User: The target is an endonuclease from Pseudomonadota: MAANVTVRGGELDLIMRDGGTWVFVEVRYRRNSDFGGAVASITRQKQQSLLRAAAVWLSRQGASFDSTDCRFDVLAVTGSQVEWLPNAFGQSE
The starting antibody Fv is: VH: QVQLVQSGAEVKKPGASVKVSCKAFGYNFTYHSIHWVRQAPGQGLEWVGWINPHSGTTKYAQKFQGRVTMTRDTSISTAYMELSRLRSDDTAVYYCARANGILGFDFFGVWGQGTMVTVSS VL: DIQMTQSPSSVSASVGDRVTIACRASQDISKDLNWYQQRPGKAPQLLIYAADLLASGVPSRFSGSGSGTDFTLTINSLQPEDFATYYCQQSYSKPYTFGGGTKLEIK

A model of the two together, with the target as the first chain:
């Protein structure tokens, strides 16, 4: 597990293990909830940056998206409340 | 190791049906979509459709709508593509591919070896 | 449907050459563009995803660039194993569509 990891091409807030799965966590701080869901606040540009950072991190571990299970979670913090959104960017439908 | 293994080559007559299997190894089958792509001899790649193995949701390219059915059996980590009312221009190698749908980006990181389907009278 | 146009359809080059292959989308696809290599008789293999990210195990002589409608695959210092057919593919919207391919041949 690591926190506030900076890699070439981006920054990852938290990196965790859940069994054999790498879990990349994006932490979003909000003063209120007028945005709607925390996933909606993460732009496509941010998603591209996160993808690039995770790819670099995995390469440094001798792993890849093909060789290791991975997921992206969002941790939304609004004042004292915390909402954990597992697999927030799941497979397209 | 992540791997997709397809069923063997098929020779069919026009009007028949074919069902190709794609067995997944080395990962949780329901976590990644399966896409089907075909390639006629000497031609490029053509997307046929996809299935979400978790929900069973499918979508097919318009030209195959009504003739193709994609299914899966999660108990044996296997996806299927059935193409009916075959005609000679359905002769192709049919591939299954696993999409690595991460952060809304899809790419085909793992491919089956391909299944040749020949339709001749 | 999004049309993908590759150019050239074939290129003849020597070992050590630098080769550039172009791919154009009929509409803005952001960076949702992948590149595949296919050797004769083999399944395609992923080279580049999200326009410019190298797939696992792909040599650094391969690179991708572009966004929007115009994309490029570049191979620096060609090796004998690089003589194959290359396809671009958009993953912006279904149906996912492929370029017509570029055959890279030894000169």
């Amino acid at each position: 597990m690591a926190a506030n990891v900076t890699v070439r091409g981006g920054e990852l807030d938290l990196i965790m293990r859940d069994g054999g799965t790498w879990v990349f966590v994006e932490v979003r701080y909000r003063r209120n909830s007028d945005f709607g869901g925390a996933v909606a606040s993460i732009t496509r540009q941010k998603q591209q940056s996160l993808l690039r950072a995770a790819a670099v991190w995995l390469s440094r571990q001798g792993a890849s998206f093909d060789s290791t299970d991975c997921r992206f979670d969002v941790l939304a913090v609004t004042g004292s409340q915390v909402e954990w959104l597992p697999n927030a960017f799941g497979q397209s439908e | 190791q992540v791997q997709l293994v397809q069923s063997g080559a098929e020779v069919k007559k026009p009007g028949a049906s074919v069902k190709v299997s794609c067995k997944a190894f080395g990962y949780n089958f329901t976590y990644h979509s399966i896409h089907w792509v075909r390639q006629a001899p000497g031609q490029g790649l053509e997307w046929v459709g996809w299935i979400n193995p978790h929900s069973g949701t499918t979508k097919y390219a318009q030209k195959f709508q009504g003739r193709v059915t994609m299914t899966r059996d999660t108990s044996i980590s296997t996806a299927y593509m059935e193409l009916s009312r075959l005609r000679s221009d359905d002769t192709a190698v049919y591939y299954c591919a696993r999409a690595n749908g991460i952060l809304g980006f899809d790419f085909f990181g793992v491919w089956g070896q391909g299944t040749m389907v020949t339709v001749s009278s | 449907d999004i049309q993908m146009t590759q150019s050239p359809s074939s290129v003849s080059a020597s070992v050590g050459d630098r080769v550039t292959i172009a791919c154009r989308a009929s509409q803005d696809i952001s960076k949702d563009l992948n590149w595949y290599q296919q050797r004769p008789g083999k399944a395609p293999q992923l080279l580049i995803y999200a326009a410019d990210l190298l797939a696992s195990g792909v040599p650094s002589r391969f690179s991708g660039s572009g966004s929007g409608t115009d994309f490029t695959l570049t191979i620096n210092s060609l090796q004998p194993e690089d003589f194959a057919t290359y396809y671009c593919q958009q993953s912006y919207s279904k149906p996912y569509t492929f370029g017509g391919g570029t055959k890279l041949e030894i000169k």
Where do they meet?

Advisor: The site spans a target helix carrying Arg44, Gln48, Leu51 and Arg52, nearby Phe65, Asp66 and Phe72, and a tail ending at Glu93. Nothing here is measured: all structures and binding effects are a model's predictions. Binder residues are labelled heavy or light, and numbering is sequential along each chain.

User: Does light D32G make the binder attach better?

Advisor: No, it is predicted to attach less well. Light Asp32 in CDR-L1 forms a salt bridge with target Arg44. Glycine cannot supply that charge, and the design has no reliable placement on the target.

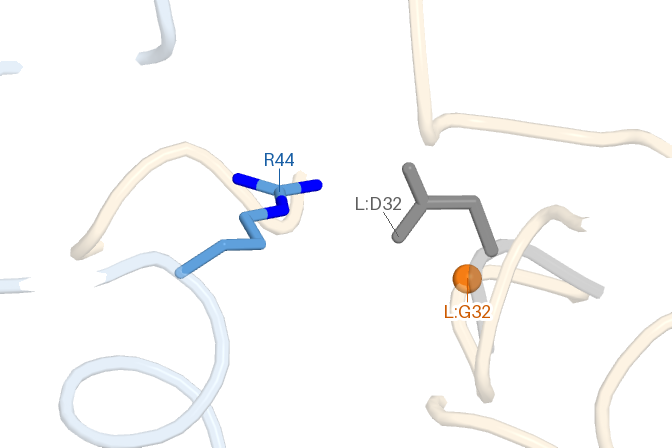
Light D32G beside target Arg44, with the old side chain gray, the new one orange and target residues blue. The close-ups each come from a single predicted structure, whose polar contacts are dashed; the text counts only contacts that most of the models share.

User: Does heavy I102V + F105E + D106Q compromise recognition?

Advisor: Yes, predicted recognition suffers. In CDR-H3, heavy Ile102 rests against target Leu51, Phe65 and Phe72, heavy Phe105 lies along the helix, and heavy Asp106 hydrogen-bonds to target Ser92. The new arrangement is uncertain. Reduced hydrophobic contact is a plausible cause, but no mutation can be singled out.

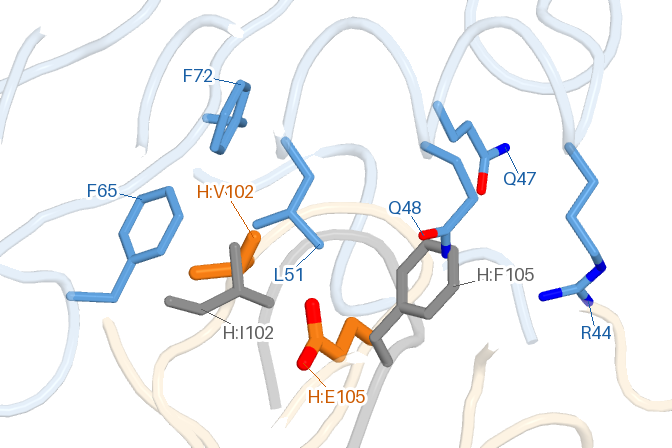
Heavy I102V + F105E with target Arg44, Leu51, Phe65 and Phe72.

User: Is light D32L likely to hurt the interaction?

Advisor: Yes, it is expected to hurt. Leucine is close to aspartate in size but cannot pair with target Arg44, and no dependable complex emerges. Together with the glycine result, this suggests that the charge matters.

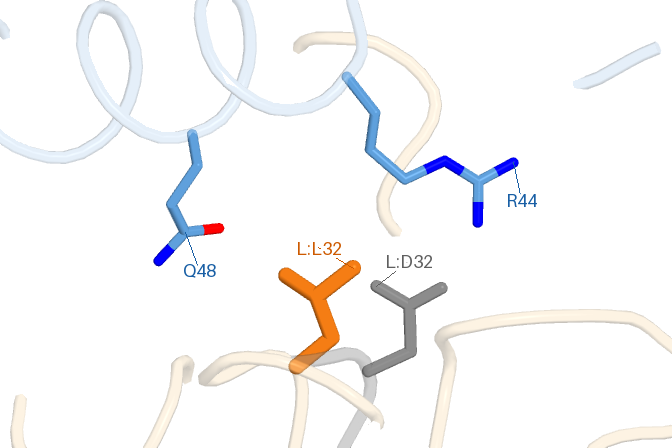
Light D32L near target Arg44 and Gln48.

User: Would heavy S33Y + heavy R98H + light D52F bind better or worse than the running best?

Advisor: Neither; predicted binding is about the same, so the starting design stays. Heavy Tyr33 keeps serine's backbone hydrogen bond to target Gln91 and adds packing there. Heavy His98 loses arginine's glancing contact with target Phe65 and Asp66. Light Phe52 trades a salt bridge with target Arg52 for packing against it. Gains and losses may cancel.

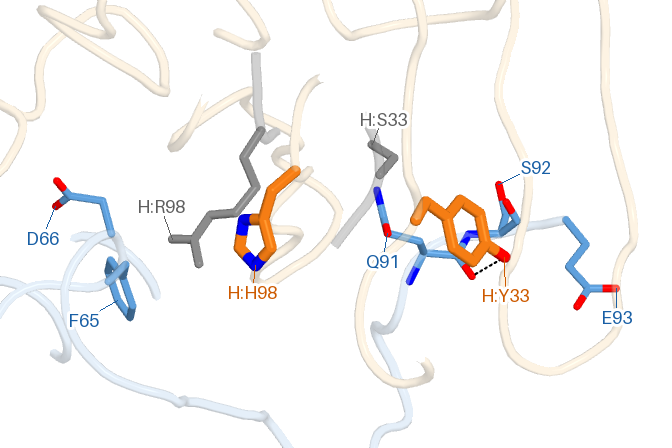
Heavy S33Y + R98H with target Phe65, Asp66 and Gln91.

User: Comment on whether light Y49D favours or disfavours binding.

Advisor: It disfavours binding in the model. Light Tyr49, a framework residue, leans on target Leu51 and Phe65. The design cannot be placed with confidence, perhaps because a short, charged side chain suits that greasy patch poorly.

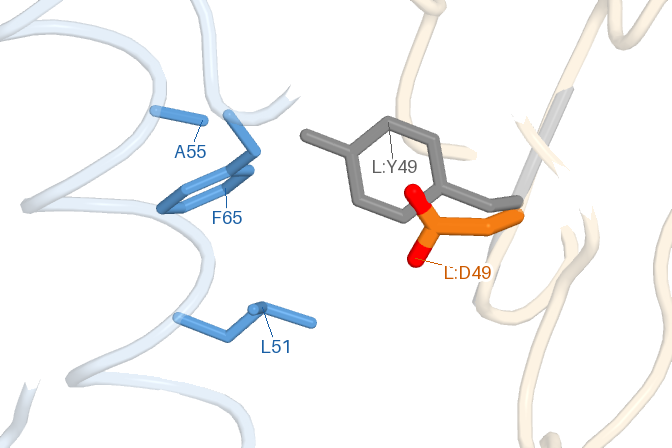
Light Y49D laid onto the earlier design's pose, with target Leu51, Ala55 and Phe65.

User: After heavy F105W + light D52W + light L53W, does the binder attach better?

Advisor: No, computed attachment is weaker. The original residues all meet the target helix: heavy Phe105 lies along it, light Asp52 pairs with its Arg52, and light Leu53 touches its Leu51 and Arg52. Three tryptophans may crowd this surface, though their positions are unresolved.

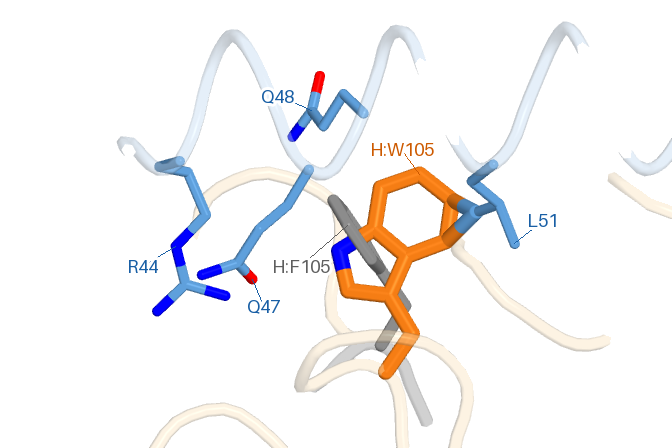
Heavy F105W with target Arg44, Gln47, Gln48 and Leu51.

User: Does heavy H32L + heavy W50H + light D32Y compromise recognition?

Advisor: Yes, modelled recognition is compromised. Beforehand, heavy His32 grazes target Gln91, heavy Trp50 rests on target Glu93, and light Asp32 pairs with target Arg44. The new contacts are unclear. Losing the aspartate fits the earlier results, but the heavy mutations may contribute.

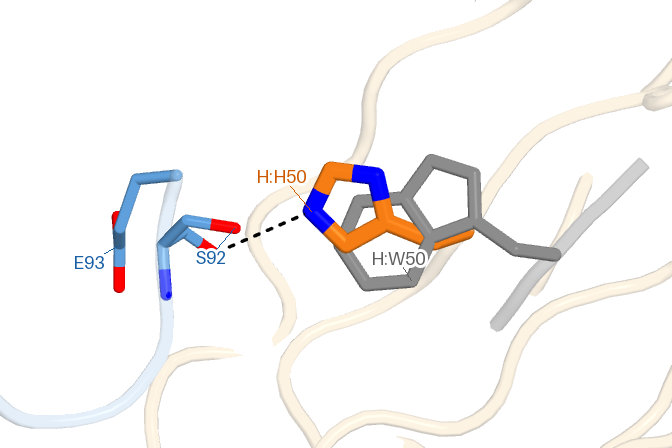
Heavy W50H beside target Ser92 and Glu93.

User: Is heavy I102Y + heavy G109D + light Y96D likely to hurt the interaction?

Advisor: Yes, it is predicted to hurt, leaving no trustworthy pose. Tyrosine may be too large for the hydrophobic niche of heavy Ile102. Heavy Gly109 and light Tyr96 only brush target Asp66 and Ser92 respectively, so aspartates there might meet repulsion from the target's acidic groups.

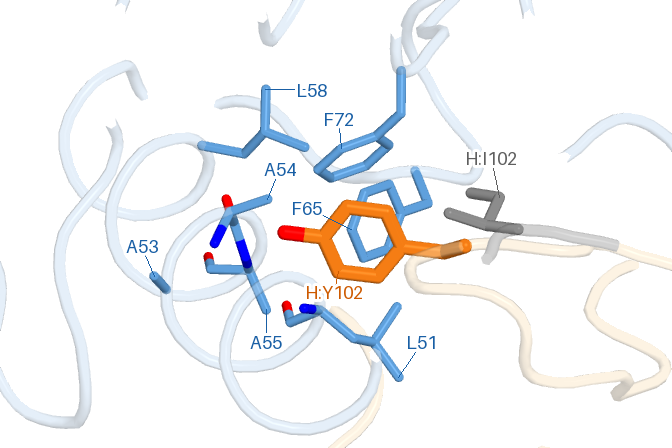
Heavy I102Y laid onto the earlier design's pose, with target Leu51, Phe65 and Phe72.

User: Would light K31L bind better or worse than the running best?

Advisor: Better, by prediction, and it becomes the running best. Light Lys31 touches target Gln48 but holds a positive charge near target Arg52. Leucine instead nestles against target Arg44, Gln45 and Gln48, probably relieving repulsion while improving the fit. Elsewhere, heavy Ser55 and Thr57 gain hydrogen bonds to target Glu93.

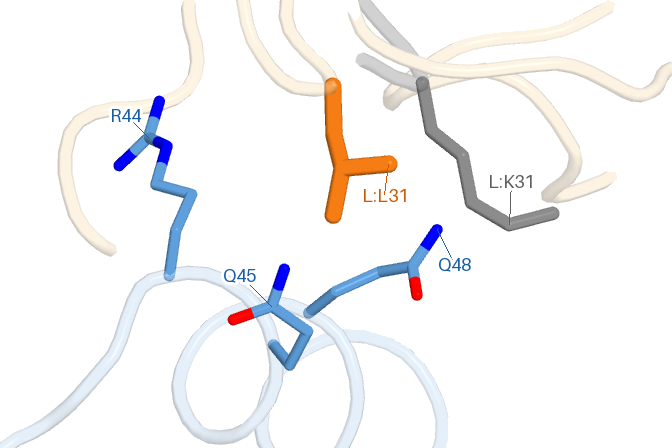
Light K31L with target Arg44, Gln45 and Gln48.

User: Comment on whether heavy F105G + light L31W + light D52F favours or disfavours binding.

Advisor: It strongly disfavours predicted binding. The ring of heavy Phe105 disappears, light Leu31 gives way to a bulkier group beside the helix, and light Asp52 loses its polar links to target Gln48 and Arg52. No convincing pose remains. The missing ring is a reasonable suspect, but its effect is not isolated.

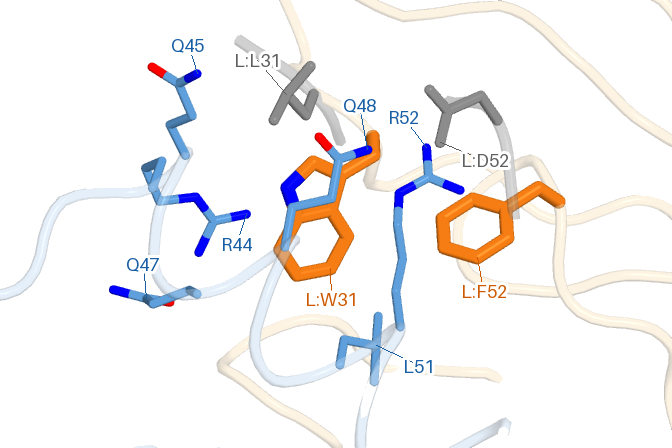
Light L31W + D52F with target Arg44, Gln45, Gln48 and Arg52.

User: Does heavy N100I + heavy F107W + light L53I make the binder attach better?

Advisor: Yes, it is computed to attach better, and all three mutations carry forward. Heavy Phe107 only skims target Phe65, whereas tryptophan packs against target Leu51 and Phe65 and hydrogen-bonds to target Asp66. Its broad ring and NH group seem suited to this mixed surface. Heavy Ile100 gives up asparagine's hydrogen bond to that aspartate, and light Ile53 keeps leucine's contacts. The gain belongs to the set.

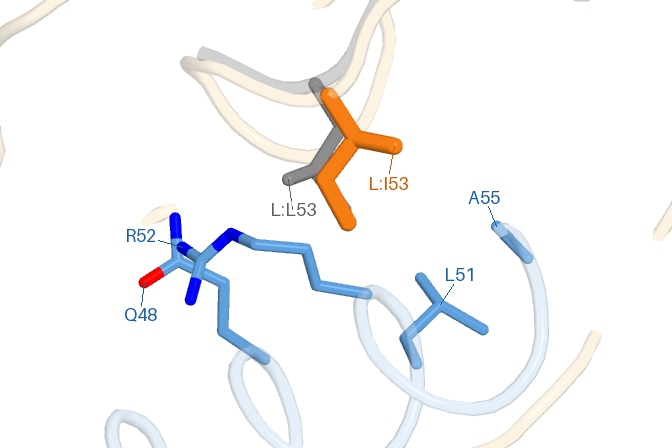
Light L53I with target Gln48, Leu51, Arg52 and Ala55.

User: Does heavy Y31N + S33N + D106K compromise recognition?

Advisor: No, predicted recognition improves, making this the running best. Heavy Ser33 and Asp106 have no stable target contact by this stage. Their replacements both reach target Glu93, heavy Asn33 with a hydrogen bond, while heavy Asn31 loses tyrosine's contact with target Asp69. Swapping an acid for a base near the acidic tail may help, though the contributions cannot be separated.

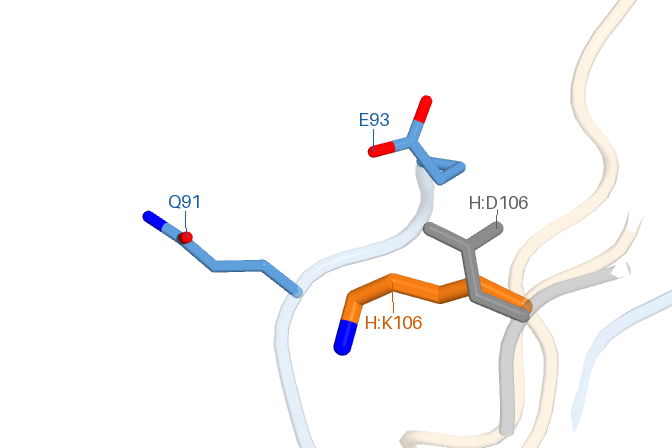
Heavy D106K near target Gln91 and Glu93.

User: Is heavy G101N + I102L + F108L likely to hurt the interaction?

Advisor: No, it is expected to stay about the same, and the mutations are not kept. Heavy Leu102 retains isoleucine's hydrophobic partners and adds target Cys70. Heavy position 101 stays peripheral, and heavy 108 has no lasting contact either way. Heavy Lys106 gains a salt bridge to target Glu93, yet the added contacts bring no clear benefit.

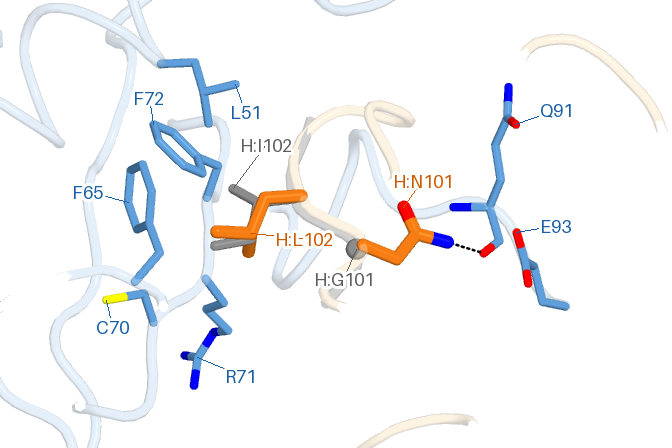
Heavy I102L + G101N with target Leu51, Phe65, Cys70, Phe72 and Glu93.

User: Would heavy I100R + F105W + V110T bind better or worse than the running best?

Advisor: Worse, the model predicts. Heavy Arg100 replaces faint contacts with hydrogen bonds to the target backbone at Phe65 and Thr68, heavy Trp105 keeps phenylalanine's partners, and heavy Thr110 loses a marginal contact with target Asp66. However, heavy Gly104 loses its backbone hydrogen bond to target Arg44, and heavy Trp107 leaves target Leu51, suggesting that the loop sits less well.

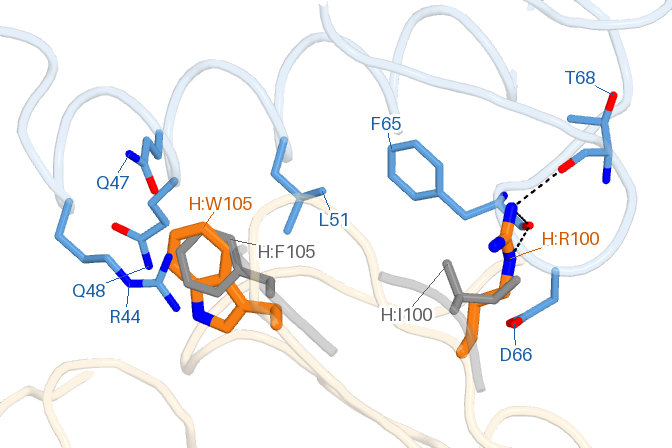
Heavy F105W + I100R with target Arg44, Leu51, Phe65 and Thr68.

User: Comment on whether heavy N33K + heavy F105K + light Y96R favours or disfavours binding.

Advisor: It disfavours computed binding. Light Arg96 turns tyrosine's hydrogen bond with target Glu93 into a salt bridge, but heavy Lys33 loses asparagine's bond there. Heavy Lys105 keeps only target Leu51 among the ring's partners, and heavy Leu103 and Gly104 lose their backbone bonds to target Arg44. The new charge pair apparently cannot offset these losses.

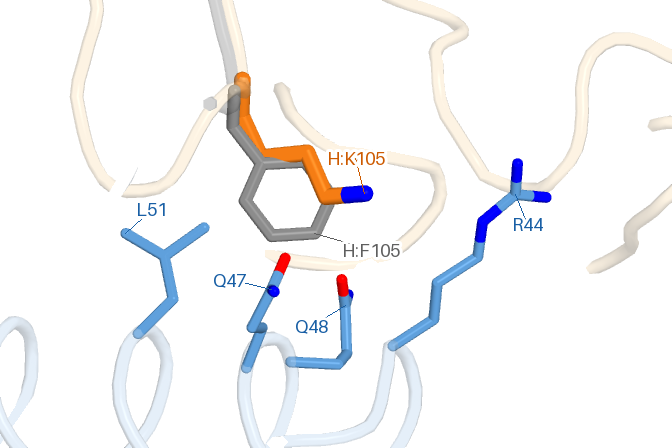
Heavy F105K with target Arg44, Gln47, Gln48 and Leu51.

User: After light A55R, does the binder attach better?

Advisor: No, it is predicted to attach far less well. Light Ala55 in CDR-L2 has no consistent target contact, and the arginine design has no reliable placement, so the contacts do not explain the drop.

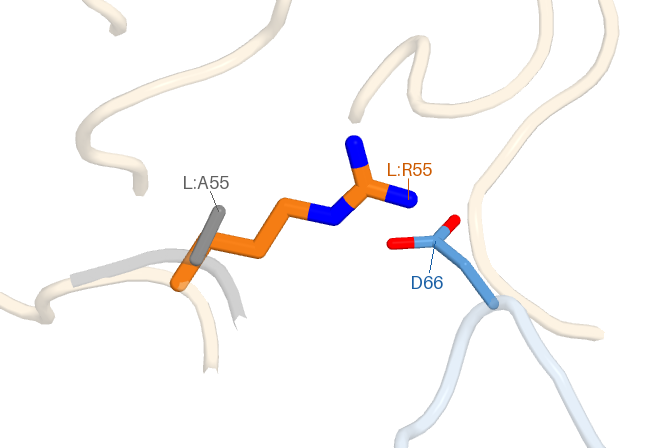
Light A55R laid onto the earlier design's pose, with target Asp66.

User: Which design is best overall?

Advisor: The one carrying heavy Y31N + S33N + N100I + D106K + F107W and light K31L + L53I. It is predicted to bind far better than the start, with moderate confidence in its interface.
Its sequence is: VH: QVQLVQSGAEVKKPGASVKVSCKAFGYNFTNHNIHWVRQAPGQGLEWVGWINPHSGTTKYAQKFQGRVTMTRDTSISTAYMELSRLRSDDTAVYYCARAIGILGFKWFGVWGQGTMVTVSS VL: DIQMTQSPSSVSASVGDRVTIACRASQDISLDLNWYQQRPGKAPQLLIYAADILASGVPSRFSGSGSGTDFTLTINSLQPEDFATYYCQQSYSKPYTFGGGTKLEIK

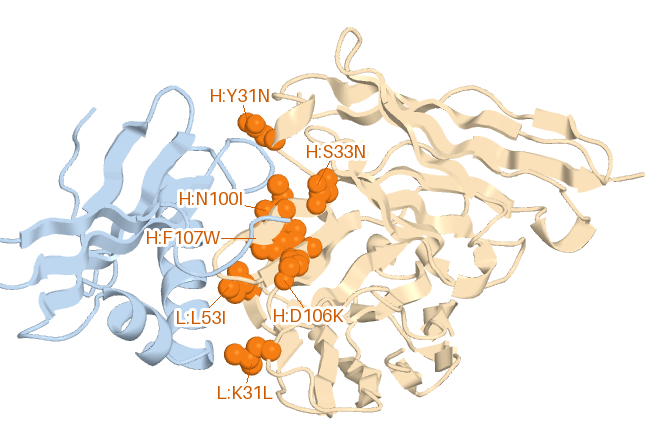
The whole final complex, with the target pale blue, the binder pale orange and side chains that differ from the start as orange spheres.

User: What does this target want from a binder?

Advisor: The predictions favour a hydrophobic centre over target Leu51, Phe65 and Phe72: aliphatic side chains at heavy 102 and 103, phenylalanine at heavy 105, tryptophan at heavy 107 and tyrosine at light 49.

Along the helix, they favour light Asp32 and the CDR-H3 backbone holding target Arg44, with an uncharged leucine at light 31. Light Asp52 complements target Arg52, although one combination replaces it without a net cost. At target Glu93, they favour hydrogen-bond donors and nearby positive charge, as with heavy Asn33 and Lys106. The heavy-chain preferences rest on modelled contacts and grouped mutations, so they are less certain.

They argue against removing the acid at light 32, or placing aspartate at light 49 or arginine at light 55. Every design that replaces heavy Phe105 also fares worse, though always alongside other mutations.